# Designing a nanobody against a YlxR domain-containing protein

The surface that this nanobody covers on its target, a YlxR domain-containing protein, combines a hydrophobic patch with a more polar flank. A strand, a helix and loops supply the nonpolar side chains, with histidines and charged residues nearby.

Target sequence: MCTVIVGDAPRRTCIACRQKADRDELTRFVIRPDQHPAIVHDVSATLPGRGAWVHPDAACLKKALTSASFARAFRTKVTASDLPRMDTEPKKSG

Starting nanobody: EVQLVESGGGLVQPGGSLRLSCAASGFDFIYYIMSWVRQAPGKGLEWIGRIYPFGATTYNPSLKSLVTISRDNSKNTLYLQMNSLRAEDTATYYCARYGSKSLSRIDIWGQGTTVTVSS

This is the structural model for those sequences.
Amino acid sequence: MCTVIVGDAPRRTCIACRQKADRDELTRFVIRPDQHPAIVHDVSATLPGRGAWVHPDAACLKKALTSASFARAFRTKVTASDLPRMDTEPKKSG
Amino acid sequence: EVQLVESGGGLVQPGGSLRLSCAASGFDFIYYIMSWVRQAPGKGLEWIGRIYPFGATTYNPSLKSLVTISRDNSKNTLYLQMNSLRAEDTATYYCARYGSKSLSRIDIWGQGTTVTVSS
């Protein structure tokens, strides 16, 4: 199935490469100070708050996944423990 | 060189379960969106779902209750768990990698592993 774009799709700037792209081509992160880690991947792009948008590729993710990049994007202090983990499958203890 | 190698296919009875594996090599697996796609004999490709580097998943709505995609980034391995298998789930199952800066384009495919659901 081909995607047909009618009119302008909403555009966002990738915080890593600073290029604009359709929001549908970017991944969204939000900061949730009451969670740990506080910065979470908003898969459906429906969570409230300021979004940080990043291309879903190695170059952009490597550059974006830093305390400095997210602190600029969210205009708040960010520590390493706030960063989303690229990760191991969670296990539920049995 | 970039490779995706599927395994775990075979013959399974209706109602059974099966877990497929995909071993990835030649690229930084942890940074890529990965996908499973299947093709039943004589039919077109059917997208199953994708999984992001951070573990979130999206699924084909018609398959959502039947499948689970997971990844183990420490082992560079993608998984597909299938439950309550039916004859119509007979297909070749492909591991796939999304291309750079794209949520709509797959750029690398595995060779496929065949699942046959039959009594």
């Amino acid at each position: 199935m081909c995607t047909v774009i009618v009119g302008d799709a909403p555009r966002r700037t990738c915080i890593a490469c600073r290029q604009k792209a359709d929001r549908d081509e970017l991944t969204r992160f939000v900061i949730r100070p009451d969670q740990h880690p506080a910065i979470v991947h908003d898969v459906s792009a429906t969570l409230p708050g300021r979004g940080a948008w990043v291309h879903p590729d190695a170059a952009c993710l490597k550059k974006a996944l830093t305390s400095a990049s997210f602190a600029r994007a969210f205009r708040t202090k960010v520590t390493a423990s706030d960063l989303p983990r690229m990760d191991t499958e969670p296990k539920k203890s049995g | 060189e970039v490779q995706l190698v599927e395994s775990g296919g075979g013959l399974v009875q209706p109602g059974g379960s099966l877990r497929l594996s995909c071993a990835a090599s030649g690229f930084d697996f942890i940074y890529y969106i990965m996908s499973w796609v299947r093709q039943a004999p004589g039919k077109g490709l059917e997208w199953i779902g994708r999984i992001y580097p951070f573990g979130a998943t999206t699924y084909n709505p018609s398959l959502k209750s039947l499948v689970t995609i997971s990844r183990d980034n420490s082992k560079n391995t993608l998984y597909l768990q299938m439950n309550s298998l039916r004859a119509e789930d007979t297909a070749t199952y492909y591991c796939a990698r999304y291309g750079s800066k794209s949520l709509s384009r797959i750029d690398i495919w595995g060779q496929g592993t065949t699942v046959t659901v039959s009594s």

Numbering runs sequentially along each chain, without an antibody scheme. All structures and binding effects here are predicted by computer, and none is measured in a laboratory.

At the start, the binder's CDR2 loop sets F54 against the hydrophobic patch of target F29, L61, L65, P84 and M86, which is bordered by target T27 and H41. In CDR1, binder D28 forms a salt bridge with target K62, while I30 and Y31 meet target M86. CDR3 covers the flank of target E25, H55, P56 and D57. Each new design is made from, and compared with, the best so far, called the working design.

1. What happens when the starting binder takes F54W in CDR2, with K101R and L103K in CDR3? Predicted binding is stronger. W54 stays on the hydrophobic patch, trades contact with target R85 and M86 for T27 and H41, and hydrogen bonds to H41, which a phenylalanine side chain cannot do. R101 forms a salt bridge with target D57 and hydrogen bonds to Q19 and H55, where lysine lay against H55 and D57 with a backbone hydrogen bond to the latter. K103 exchanges leucine's contacts with target E25 and P56 for a hydrogen bond to the backbone of L26. This design alone cannot divide the credit, and all three mutations enter the working design.

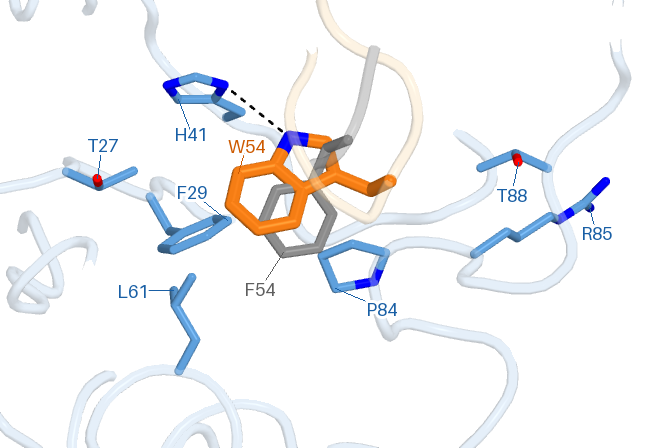
F54W among target T27, F29, H41, L61 and P84, with the old side chain gray, the new one orange and target residues blue. In every panel, a dashed line is a polar contact in that particular model; a bond that most other predictions lack is treated as absent in the text.

2. How does the binder fare with W54F and its CDR2 neighbor G55Y? Computed binding goes down. Glycine only grazes target T88, whereas Y55 lies along M86, T88, E89 and P90 and hydrogen bonds to that loop's backbone. F54 still covers the hydrophobic patch but lacks the hydrogen bond to target H41, and binder framework residue R71 loses its backbone hydrogen bond to target T88. The added contacts apparently do not repay the losses, and neither mutation is kept.

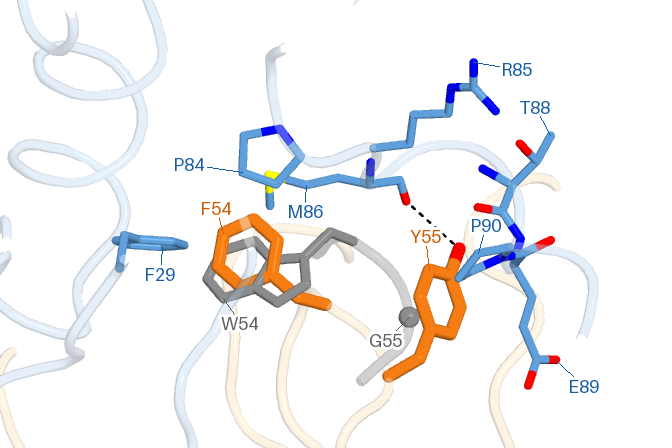
W54F and G55Y with target F29, P84, M86, T88, E89 and P90.

3. What does W54F do by itself? The predicted effect is strongly negative. Phenylalanine regains target R85 and M86 but leaves T27 and H41, hydrogen bond included. Tryptophan's larger ring system and its NH group seem to suit a hydrophobic site with a polar rim. The milder loss in design 2 suggests that Y55 partly compensates there. W54 stays.

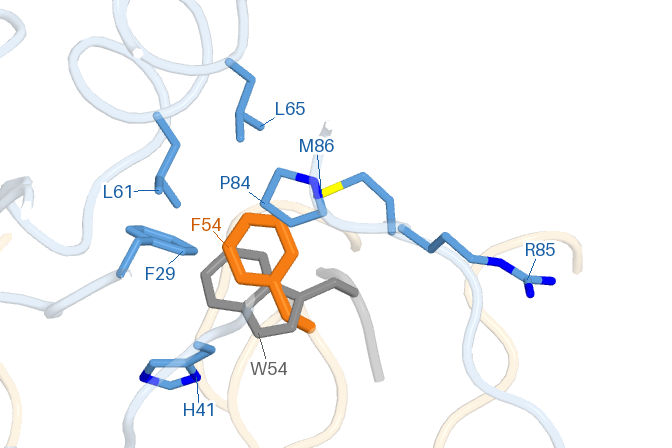
W54F beside target F29, H41, L61, L65, P84 and M86.

4. What comes of pairing Y52K with Y59H in CDR2? The result is a much poorer predicted binder and is set aside. In the working design, Y52 rests against target H41 and Y59 has no lasting contact with the target. The variant cannot be placed reliably, so its contacts are unknown. Replacing the ring beside H41 with a flexible, charged chain is a plausible cause, though Y59H may contribute.

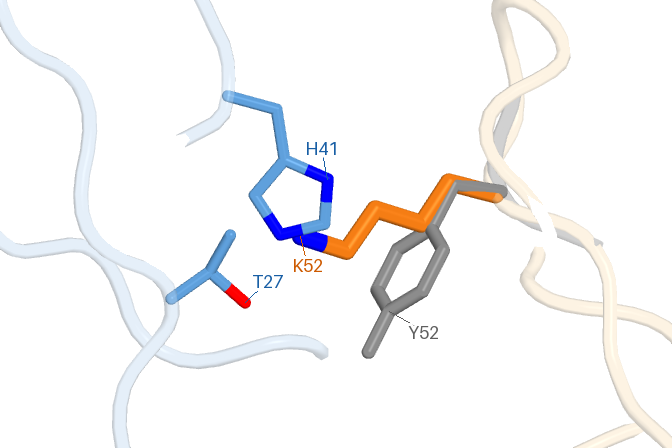
Y52K laid onto the earlier design's pose, near target T27 and H41.

5. And if the only mutation is Y52T? Predicted binding is far weaker, again without a dependable model of the complex. Threonine has a hydroxyl, as tyrosine does, but is much shorter and offers no flat face to target H41. This suggests that the reach or the ring of binder residue 52 matters, and the working design keeps its tyrosine.

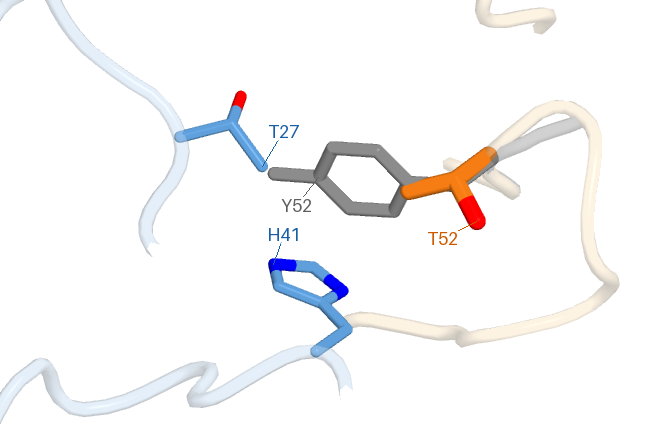
Y52T superimposed on the earlier design's pose, with target T27 and H41.

6. How does S100R in CDR3 compare? It is inferior by the score and is dropped. Serine lightly brushes target P56 and D57. Arginine, despite its positive charge, also only brushes D57 and forms no salt bridge. Elsewhere, the backbone hydrogen bond between binder R71 and target T88 disappears, but the local contacts do not clearly explain the decline.

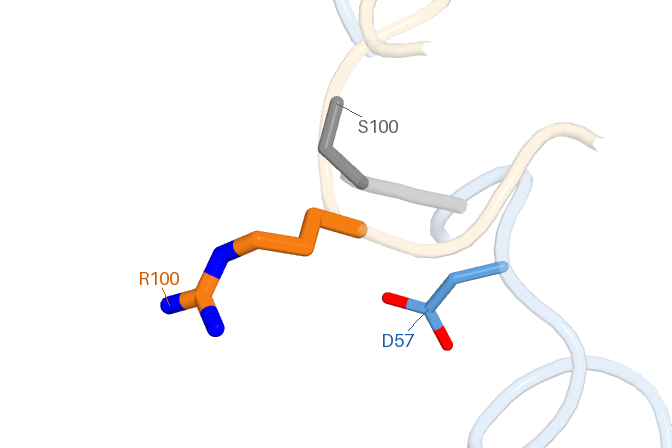
S100R next to target D57.

7. What follows from R101E, a charge reversal in CDR3? Computed binding goes down sharply. Arginine's salt bridge to target D57 and its hydrogen bonds to Q19 and H55 vanish, leaving glutamate in marginal contact with D57. Repulsion between the carboxylates probably adds to the cost of the missing bonds. R101 is retained.

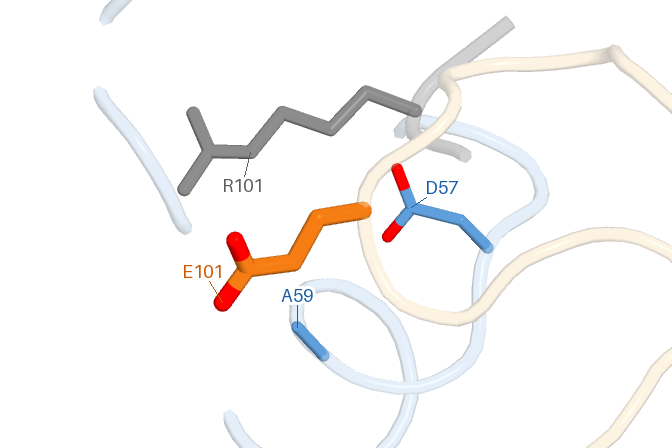
R101E with target D57 and A59, the old binder laid onto the new pose.

8. What is the effect of I33V in CDR1 combined with P53Q and W54T in CDR2? The predicted effect is negative and large. T54 still hydrogen bonds to target H41 but no longer reaches the hydrophobic patch. The shorter V33 nearly loses touch with target P56, while Q53 keeps proline's contacts with target L61 and M86. The salt bridge from binder D28 to target K62 also goes. No single mutation can be blamed, but a bond to H41 seems insufficient without the surrounding nonpolar contact. None is carried forward.

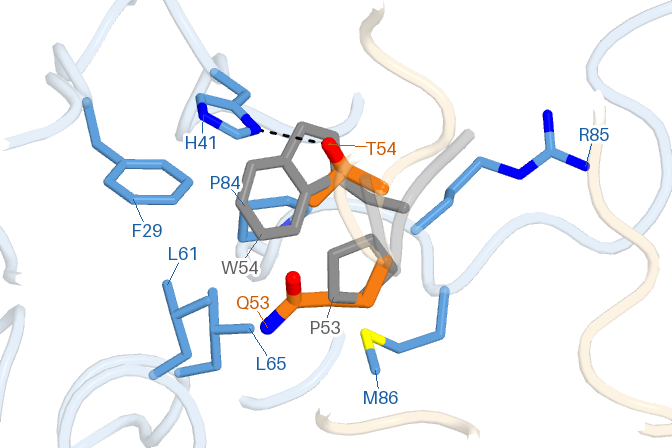
W54T and P53Q among target F29, H41, L61, L65, P84 and M86.

9. Where do Y32H in CDR1 and P53E and G55D in CDR2 leave the binder? It is far inferior by the score, so the working design stands. Beforehand, Y32 touches target A58, P53 sits against L61 and M86, and G55 skims T88. Afterwards the binding arrangement is too uncertain to read. A carboxylate facing leucine and methionine could be costly, though the three effects cannot be separated.

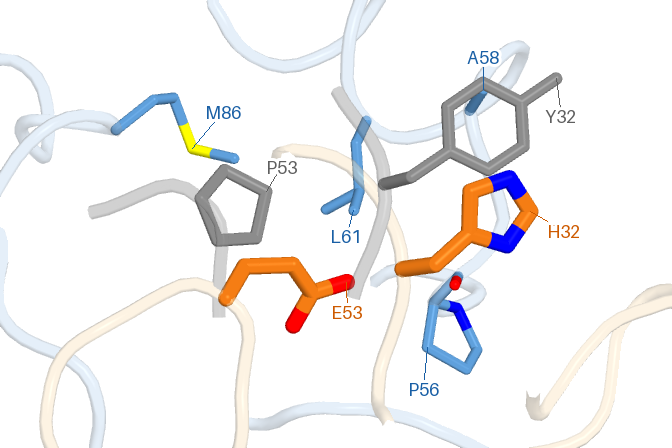
P53E and Y32H with target P56, A58, L61 and M86.

10. What about three conservative mutations, Y52F, W54F and R101K? Predicted binding is much weaker, and they are discarded. The binder shifts on the target. F52 preserves the contact with target H41, but F54 loses T27 and H41. K101 remains against target H55 and D57 without arginine's salt bridge or hydrogen bonds. Given design 3, W54F could account for the decline, leaving the cost of the other two uncertain.

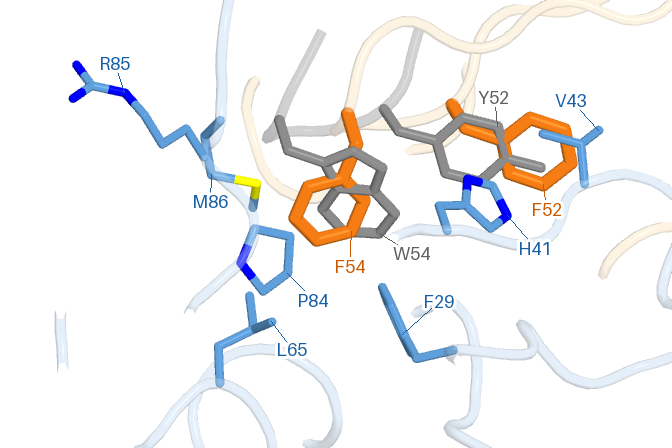
W54F and Y52F near target F29, H41, V43, L65, P84 and M86.

11. How do P53Y in CDR2 and S100R in CDR3 behave together? They make a far poorer predicted binder, which is not adopted. P53 normally nestles against target L61 and M86, with S100 at the fringe of P56 and D57, but this variant has no trustworthy placement. Since S100R alone costs less, tyrosine probably adds harm, perhaps by crowding the site or changing the loop shape that proline holds.

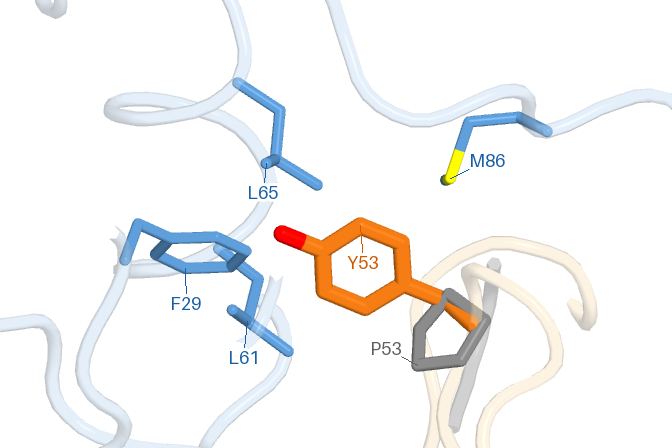
P53Y laid onto the earlier design's pose, among target F29, L61, L65 and M86.

12. Does Y32M in CDR1 change anything? The predicted effect is negative, and Y32 stays. Methionine touches target A58 just as tyrosine does, and no other contact changes, so the contacts leave this result unexplained. The rigid ring may support the binder's loop better than a flexible chain.

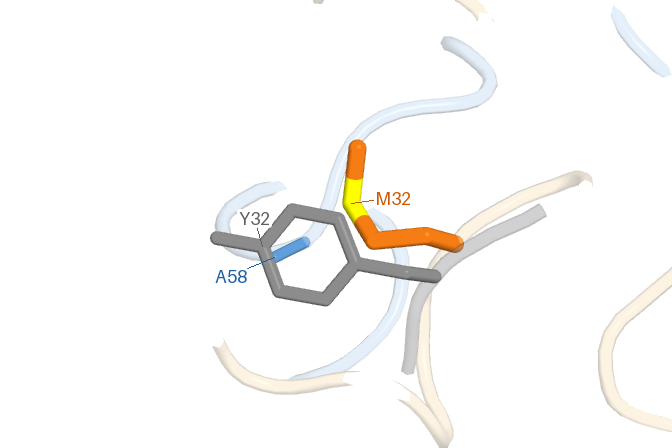
Y32M beside target A58.

13. What does adding a hydroxyl in CDR2 through A56S do? Computed binding goes up. Alanine already lies against target H41, and serine keeps that contact while adding a hydrogen bond to it. A small polar group appears to suit this rim of the patch, engaging the histidine with little extra bulk. S56 joins the working design.

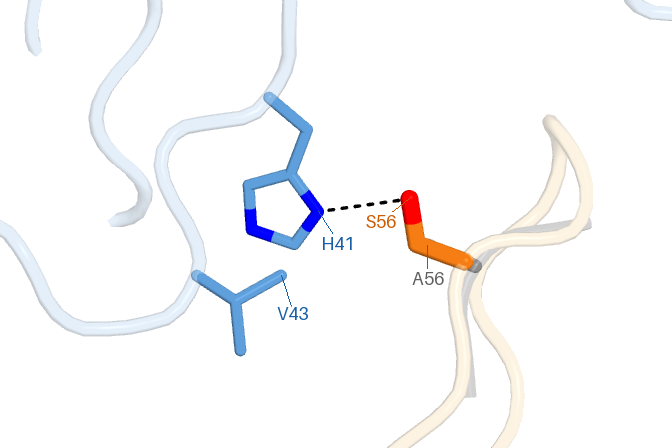
A56S with target H41 and V43.

14. What happens with Y52W in CDR2 and S100W in CDR3? This is a better predicted binder. W52 keeps the contact with target H41 and adds a hydrogen bond to T27. Where S100 has no steady partner, W100 spreads across target E25, H55 and P56, and binder Y98 now meets P56 too. Binder R101 gives up target Q19 and H55 but holds its salt bridge to D57. The broader coverage presumably outweighs those losses, although neither mutation is tested alone. Both are carried forward.

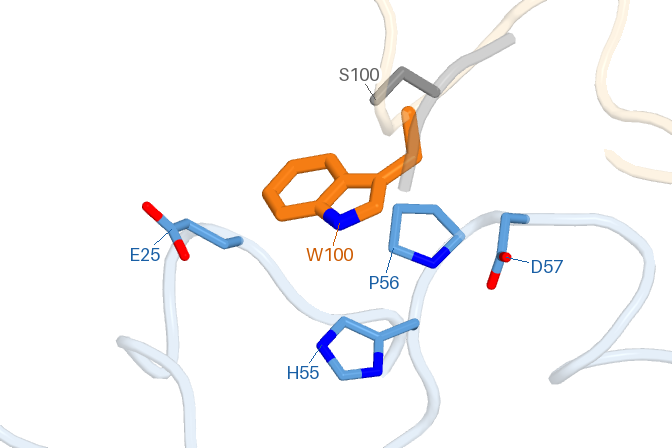
S100W with target E25, H55, P56 and D57.

15. How does this working design respond to W54T? Predicted binding is far weaker, and the mutation is rejected. W54 spans target T27, F29, H41, L61, L65, P84 and M86, whereas the threonine variant settles into no reliable position. As design 8 suggests, so small a side chain probably leaves the hydrophobic patch uncovered.

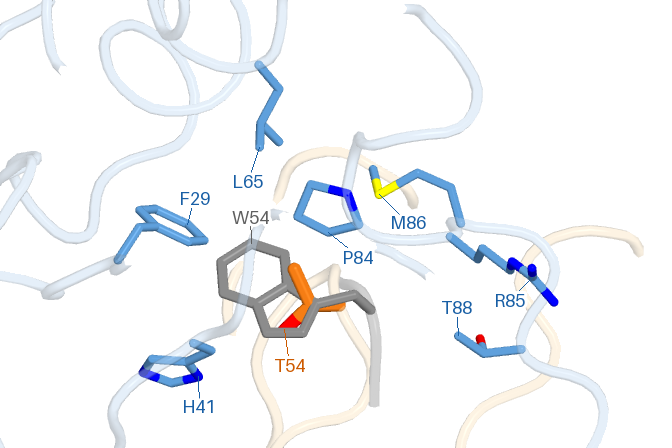
W54T superimposed on the earlier design's pose, with target F29, H41, L65, P84 and M86.

16. And what of W54F, now that W52, S56 and W100 are present? Computed binding goes down steeply. F54 holds target F29, L61, P84 and M86 but loses T27, L65 and H41, including the hydrogen bond. The binder shifts, its W52 losing the bond to target T27 and its Y98 leaving target P56. W54 is kept, and it seems to help position the rest of the interface.

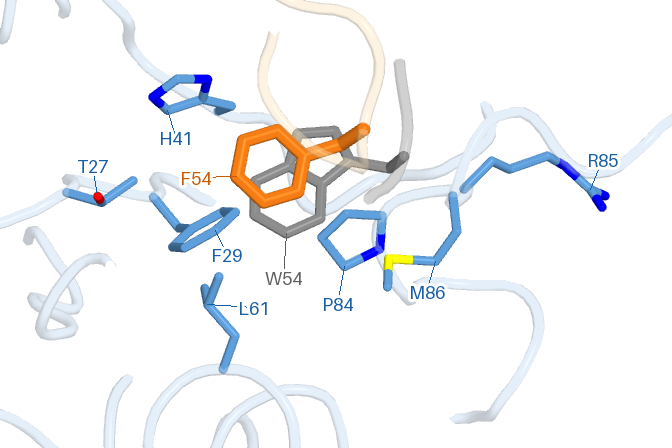
W54F among target T27, F29, H41, L61, P84 and M86.

17. What does P53V, one nonpolar CDR2 residue for another, bring? The design is far inferior by the score, and P53 remains. Proline touches target L61 and M86, while the valine complex is too uncertain to assign contacts. Valine is similar in size, so hydrophobicity alone seems insufficient. Proline's constrained backbone may orient the neighboring W54, which would also fit the losses in designs carrying glutamine, glutamate or tyrosine here.

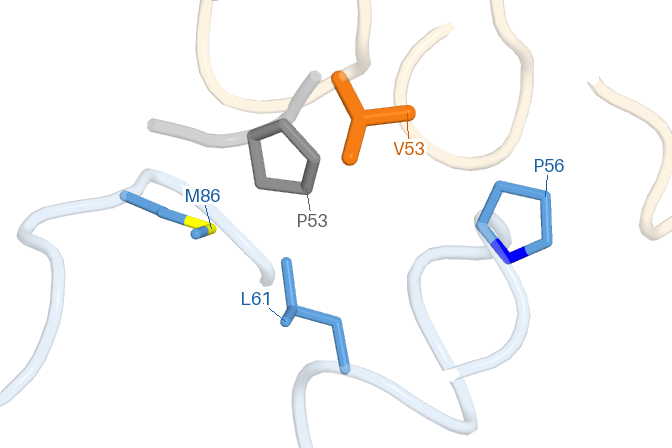
P53V near target P56, L61 and M86.

The best overall is design 14, a far better predicted binder than the start, with a confidently modelled interface. It carries Y52W, F54W, A56S, S100W, K101R and L103K.

Final nanobody: EVQLVESGGGLVQPGGSLRLSCAASGFDFIYYIMSWVRQAPGKGLEWIGRIWPWGSTTYNPSLKSLVTISRDNSKNTLYLQMNSLRAEDTATYYCARYGWRSKSRIDIWGQGTTVTVSS

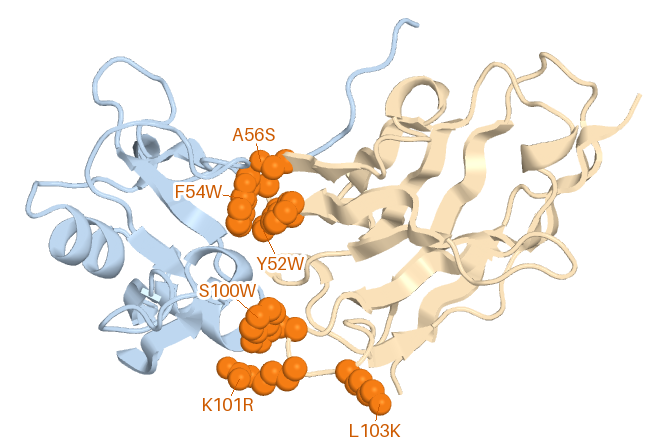
The whole final complex, with the target pale blue, the binder pale orange and side chains that differ from the start as orange spheres.

For this target, the predictions most clearly favor tryptophan at binder position 54, covering the hydrophobic patch while hydrogen bonding to target H41, with proline before it at 53. At the rim formed by target T27 and H41, they favor a large aromatic residue at binder position 52 and a small hydroxyl at 56. On the flank, they favor binder R101 opposite target D57 and, tested only alongside W52, binder W100 over target E25, H55 and P56. Binder K103 has no steady contact in the final model, so its value is unclear. CDR1 supports the interface through D28 opposite target K62 and nonpolar or aromatic residues at 30 to 33, with tyrosine preferred to methionine at 32.

The predictions disfavor shrinking binder residue 52 or 54, replacing P53, putting arginine at 100, or facing target D57 with an acidic side chain.